Mutations in a nanobody designed against a Deinococcus DUF2087 protein

Target, a DUF2087 domain-containing protein from Deinococcus: MSLTSLVQGSADVPFVEDPYEQRVLRAFLRGGKLLQIPAQRKKRDVVLRFLAGLFEPERRYPEAEVNALLGEYHPDFFTLRRELVGAGLLEREQGEYWRPEPTETPSRL

Starting nanobody, numbered sequentially along the chain: QVQLVESGGGLVQAGGTLKLSCAASGSISSFQAMAWYRQAPGKQRELVASIFRLGGTYYADSVKGRFTISKDNAENTLYLRMNSLKPEDTAVYYCKAWEVRGSYFYDYWGQGTQVTVSS

The predicted pose of the binder on its target:
Amino acid sequence: MSLTSLVQGSADVPFVEDPYEQRVLRAFLRGGKLLQIPAQRKKRDVVLRFLAGLFEPERRYPEAEVNALLGEYHPDFFTLRRELVGAGLLEREQGEYWRPEPTETPSRL
Amino acid sequence: QVQLVESGGGLVQAGGTLKLSCAASGSISSFQAMAWYRQAPGKQRELVASIFRLGGTYYADSVKGRFTISKDNAENTLYLRMNSLKPEDTAVYYCKAWEVRGSYFYDYWGQGTQVTVSS
Repeated sequence: MSLTSLVQGSADVPFVEDPYEQRVLRAFLRGGKLLQIPAQRKKRDVVLRFLAGLFEPERRYPEAEVNALLGEYHPDFFTLRRELVGAGLLEREQGEYWRPEPTETPSRL
Repeated sequence: QVQLVESGGGLVQAGGTLKLSCAASGSISSFQAMAWYRQAPGKQRELVASIFRLGGTYYADSVKGRFTISKDNAENTLYLRMNSLKPEDTAVYYCKAWEVRGSYFYDYWGQGTQVTVSS
């Protein structure tokens, strides 16, 4: 998040540098809340990355706290939480959630 | 850099009420979250309650229904109202705040205020 997003962003939509991502966030965020969970995967990934950035790195969250954080953005926090885990943006173990450490990606094929 | 200072701790009898305050040296309106933690002697620090930027809250099971977290953005102050206090609530209580600015993460901790609940 750049200094420009702090000055030029509205209360509803943060500024991001990638023009496509900016359009997605403008389309789906209103009043700091998510209007709907995007059906298209490409747009949903943009929203999920934004939501993941709201979590403290190197901290474990109890599930109920994750629910309260995500619930500020959309009432279906269960779907958001599941999607964040499925996208690898959060990890979970025994009712606790955290942002994964960046890892070196081995050859995918 | 934001400084957090807790106040309002003290000695209270079981069943009593206390209200803790955490005054911030700067604006709290942009913090992603604020929270109260506590640490009893010989125990790990534990989360008591959280409040997020838009007012959503979380409470640990041990305090749910008895404690209320709140904040006042105009006064840059976080509060914890503690009702029906029990001896097991005895601890040092710490204020915490968390914010993101660009790619940087900032967390701020107060130095704590003692709460002692006598039986």

All structures and effects described here are computed predictions, and none rests on a binding measurement.

The first candidate combines L54I, G102A and S103K, and its predicted hold on the target is much looser. Binder L54, in CDR2, originally packs against target E72 and hydrogen-bonds to it through the backbone, while CDR3 positions 102 and 103 make no lasting contact. The candidate has no reliable pose, leaving the cause unresolved.

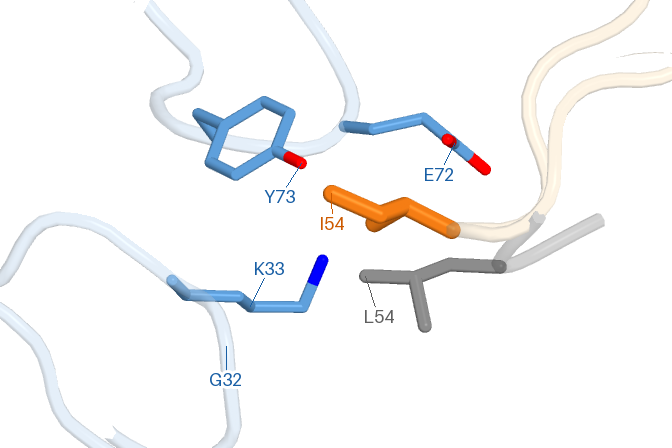
L54I is overlaid on the earlier pose near target G32, K33, E72 and Y73, with the old side chain gray, the new one orange and target residues blue. These views use one predicted model apiece and draw its polar contacts as dashes; only those that persist from model to model count as bonds in the text.

Predicted binding after F52N and Y58N is far weaker. In the parent sequence, these CDR2 rings cover a helical stretch of the target: F52 lies on E65, A68, L69 and E72, and Y58 on P62, A64 and E65. Small, polar asparagines probably cannot replace that packing, and no dependable pose emerges.

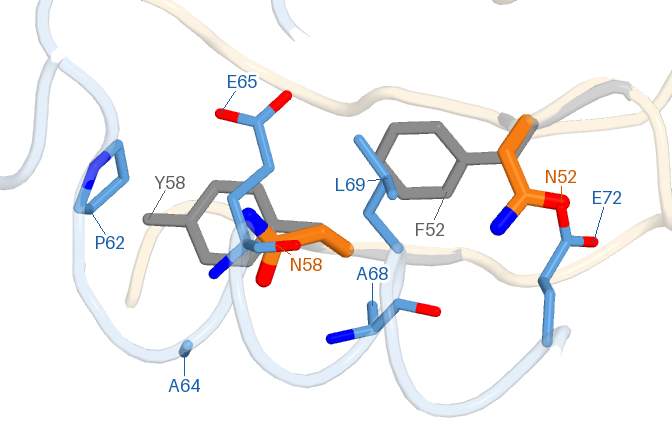
F52N and Y58N are overlaid on the earlier pose beside target P62, A64, E65, A68, L69 and E72.

The L54F, Y58F form is predicted to grip the target more tightly. Binder F54 keeps the contacts with target E72 and also reaches G32, K33 and Y73, whereas F58 touches the same residues as tyrosine did. The broader ring at position 54 is the likelier source of the gain, though it is not tested alone. This candidate becomes the parent sequence.

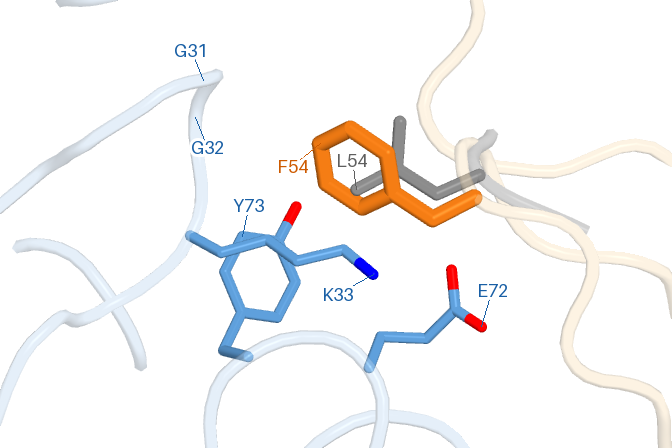
L54F is shown with target G31, G32, K33, E72 and Y73.

For the candidate with F58Y and K96M, computed binding falls far below that of the parent sequence. Binder K96, in CDR3, forms a salt bridge with target E56 that uncharged methionine cannot make. This may explain the loss, although the candidate's pose is too uncertain to confirm it.

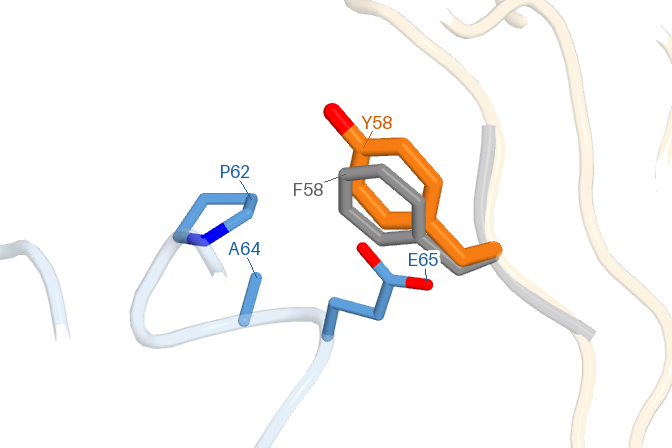
F58Y is overlaid on the earlier pose next to target P62, A64 and E65.

Carrying F58Y, W98L and F105G, the binder forms a much weaker predicted interaction than the parent sequence. Binder Y58 preserves the existing contacts, but CDR3 gives up ground. W98 spans target L54, F55 and E56, whereas leucine reaches only E56, and G105 loses the contact with target P57. Reduced coverage of this target segment plausibly accounts for the result.

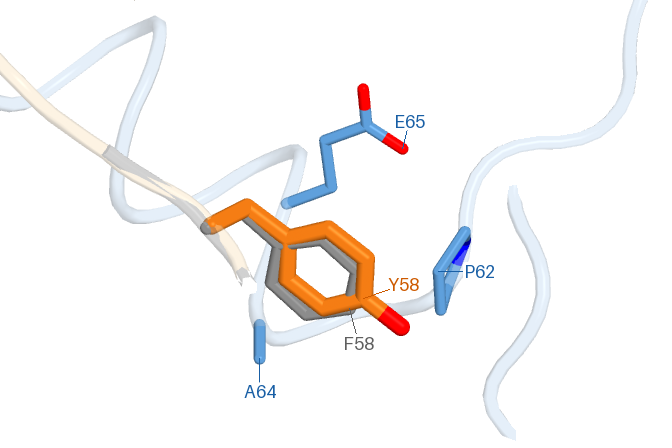
F58Y is shown against target P62, A64 and E65.

The next mutations are F54G and F58Y, and the modelled hold is much looser. Glycine removes the binder ring that lies against target G32, K33, E72 and Y73, and may also make CDR2 more flexible. Either effect could contribute, but the candidate cannot be placed on the target with confidence.

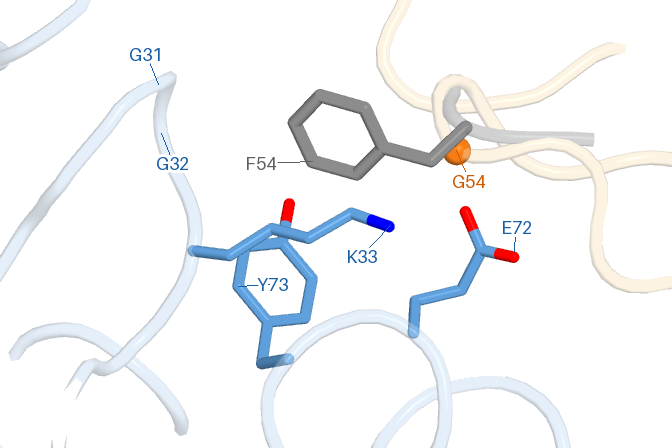
F54G is overlaid on the earlier pose near target G31, G32, K33, E72 and Y73.

Binding after F52Y and R53P is expected to be far weaker. Binder Y52 trades target A68 and E72 for L54, keeping L69. Binder R53 hydrogen-bonds to the backbone of target A11, whereas P53 meets P14, F50, L54 and Y73. The pose shifts, and although binder Y37 gains a hydrogen bond to target E56, binder Q32, S50 and F54 lose contacts with target Y73, E65 and K33, respectively. A rigid proline and an added hydroxyl may fit poorly in the original arrangement.

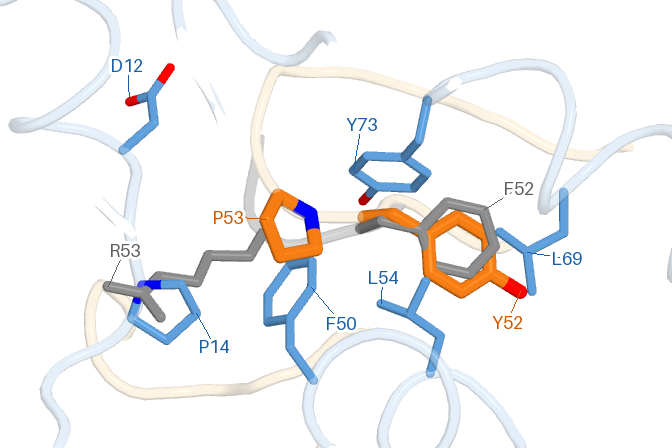
F52Y and R53P are shown with target D12, P14, F50, L54, L69 and Y73, with the old binder overlaid on the new pose.

The G56S, W98Y form grips the target more tightly in the prediction. Binder S56 retains its backbone hydrogen bond to target E72 and adds packing on A68 and E72, although binder F52 loses contact with E72. Binder Y98 packs on target F55, E56 and P57 and forms hydrogen bonds, absent with tryptophan, to the backbone of G53 and F55. Tyrosine seems suited to a site offering both a packing surface and accessible backbone. Either mutation may contribute, and both enter the parent sequence.

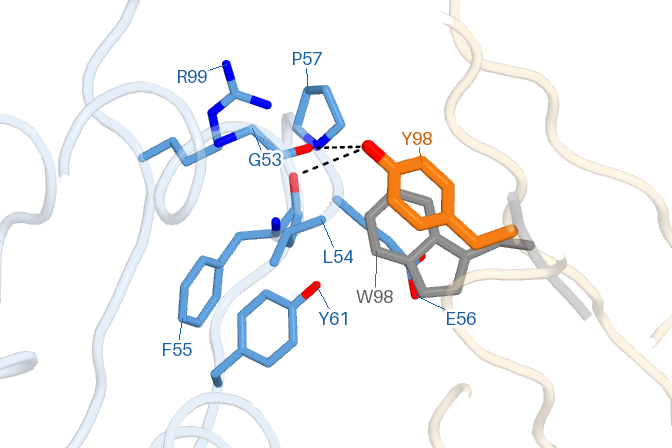
W98Y is shown with target G53, L54, F55, E56, P57, Y61 and R99.

With F58Y and D107S, the result is a large loss of predicted binding relative to the parent sequence. Binder D107, in CDR3, sits near the similarly charged target E56, so a neutral serine might be expected to relieve repulsion. Instead no reliable pose is found, and the contacts do not explain why.

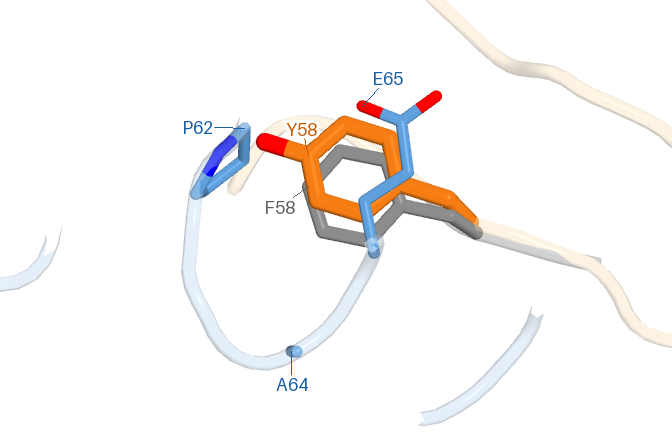
F58Y is overlaid on the earlier pose beside target P62, A64 and E65.

Carrying Q32N, F58Y and F105G, the binder forms a stronger computed interaction than the parent sequence. In CDR1, N32 still packs on target L54 but lacks glutamine's hydrogen bond to Y73. Binder Y58 keeps the same partners, and G105 gives up target P57. Meanwhile, binder K96 and Y98 gain packing on target E56 and L54, respectively, so the smaller residues may let CDR3 settle more closely. All three mutations are carried forward. The result suggests that the earlier losses involving F58Y or F105G owe more to their accompanying mutations.

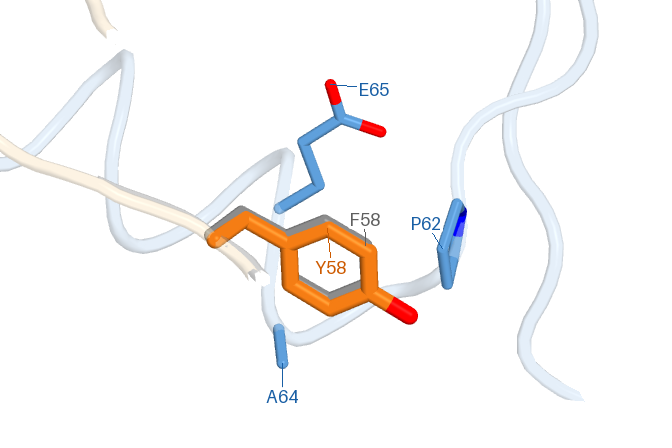
F58Y is shown alongside target P62, A64 and E65.

The mutations R53F and G55D leave the predicted hold much looser. Binder R53 hydrogen-bonds to the backbone of target A11 and, through its own backbone, to E72, whereas phenylalanine only grazes A11, D12 and E72. Binder D55 keeps the backbone bond to target E72 but brings a negative charge near it, and binder F54 loses target K33. Lost hydrogen bonds and repulsion are both plausible causes.

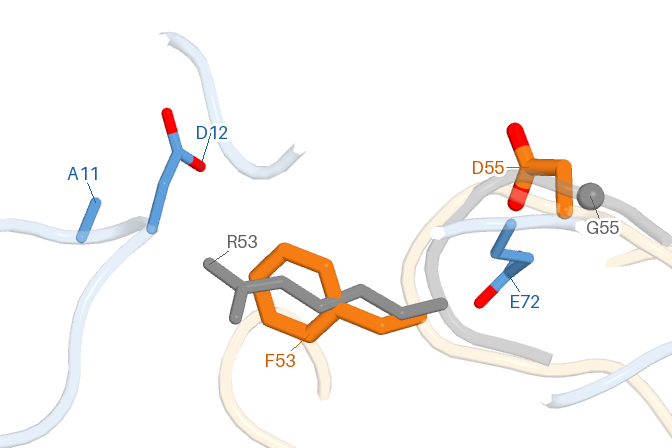
R53F and G55D are shown near target A11, D12 and E72.

Modelled binding after F54I and Y58F is weaker. Binder I54 holds on to target E72 but no longer reaches G32, K33 or Y73, and binder K96 loses its packing on target E56. Contacts at position 58 are unchanged, which points to the missing ring at position 54.

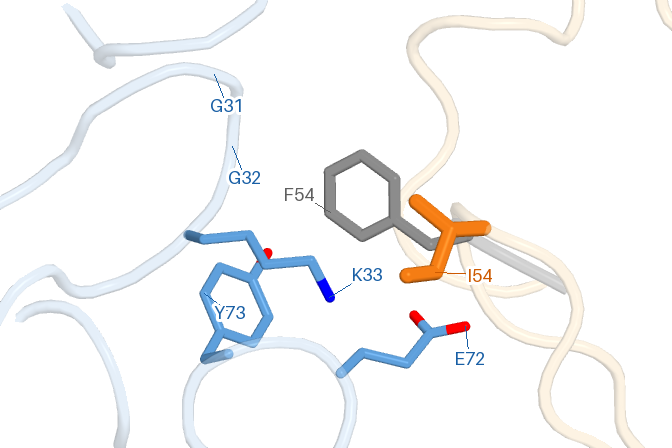
F54I is shown with target G31, G32, K33, E72 and Y73.

The Y58F, G102A form is expected to grip the target about as tightly as the parent sequence, which is retained. Binder F58 covers the same target residues as tyrosine, and position 102 only brushes target F15 with either residue. The hydroxyl at position 58 thus appears dispensable, supporting position 54 as the source of the preceding loss.

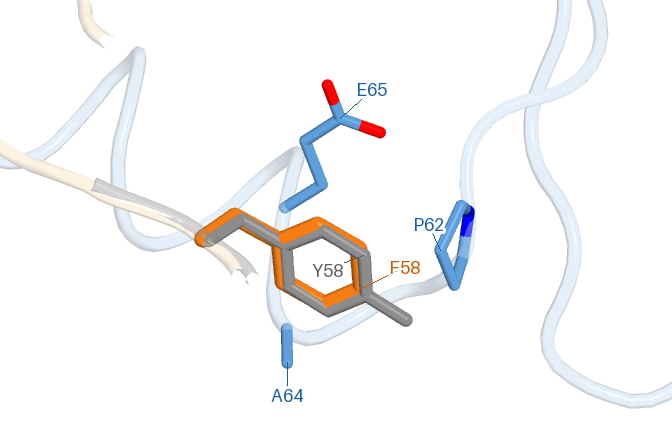
Y58F is shown against target P62, A64 and E65.

For the candidate with S50T and S56R, predicted binding is roughly at parity with the parent sequence. Binder T50, in CDR2, preserves the hydrogen bond to target E65. Binder R56 adds packing and a hydrogen bond at target G71, while binder K96 loses packing on target E56. These changes may offset each other, and neither mutation is kept.

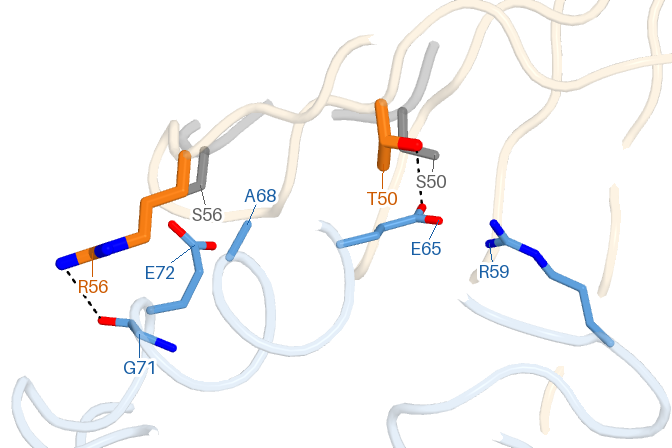
S56R and S50T are shown with target R59, E65, A68, G71 and E72.

Carrying F52L, F54S and D107E, the binder forms a far weaker modelled interaction than the parent sequence. Binder L52 exchanges target E65 for E72, S54 adds a hydrogen bond to target E72 but abandons G32, K33 and Y73, and E107 only skims target P57. Binder R53 and G55 lose their backbone bonds to target E72, and binder S56 loses target A68. New hydrogen bonds from binder S50 and Y98 to target R59 and R99 apparently cannot compensate for the disrupted CDR2 contacts.

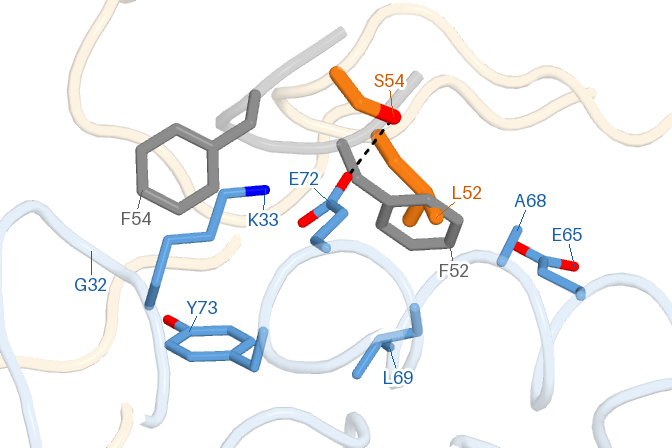
F52L and F54S are shown with target G32, K33, E65, A68, L69, E72 and Y73.

With the mutations Y58R and Y98N, the computed hold is much looser. Arginine replaces the binder ring lying on target P62, A64 and E65, and asparagine is probably too short to reproduce the contacts of binder Y98 along target G53 to P57. No trustworthy pose results, and the two effects cannot be separated.

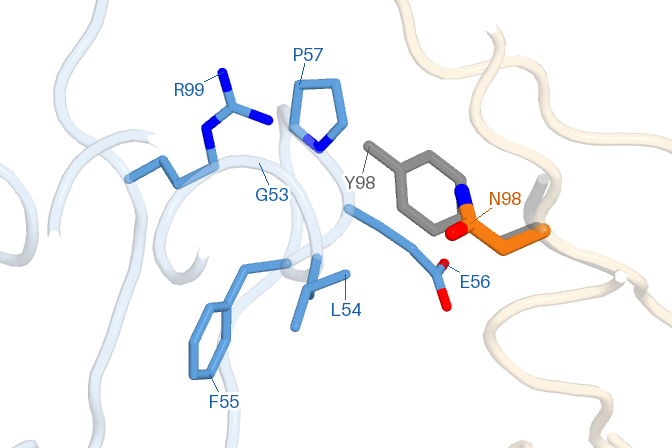
Y98N is overlaid on the earlier pose near target G53, L54, F55, E56, P57 and R99.

The best design overall differs from the start by Q32N, L54F, G56S, W98Y and F105G. It is predicted to bind far better than the starting nanobody, with a confidently modelled interface.

Its sequence is: QVQLVESGGGLVQAGGTLKLSCAASGSISSFNAMAWYRQAPGKQRELVASIFRFGSTYYADSVKGRFTISKDNAENTLYLRMNSLKPEDTAVYYCKAYEVRGSYGYDYWGQGTQVTVSS

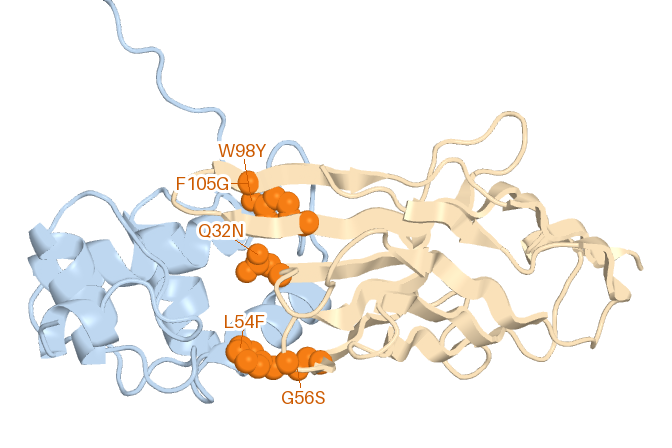
The whole final complex is shown with the target pale blue, the binder pale orange and side chains that differ from the start as orange spheres.

The predictions favor an aromatic CDR2, with F52 on target E65, A68 and L69, F54 reaching G32, K33 and Y73, and either tyrosine or phenylalanine at position 58 on P62, A64 and E65. They also favor keeping the backbone hydrogen bonds from binder positions 53 to 56 to target E72, along with R53 and G55 themselves. Serine or threonine at binder position 50 serves target E65, and position 56 accepts serine or arginine.

In CDR3, the preferred residues are K96, paired with target E56, and Y98, which combines packing with hydrogen bonds to the target backbone. Asparagine at binder position 32 and glycine at 105 are accommodated, while D107 is best left in place despite its nearby like charge. The changes to avoid, mostly judged from combined mutations, are non-aromatic residues at binder positions 52, 54, 58 and 98, proline or phenylalanine at 53, an acidic residue at 55, and loss of the positive charge at 96.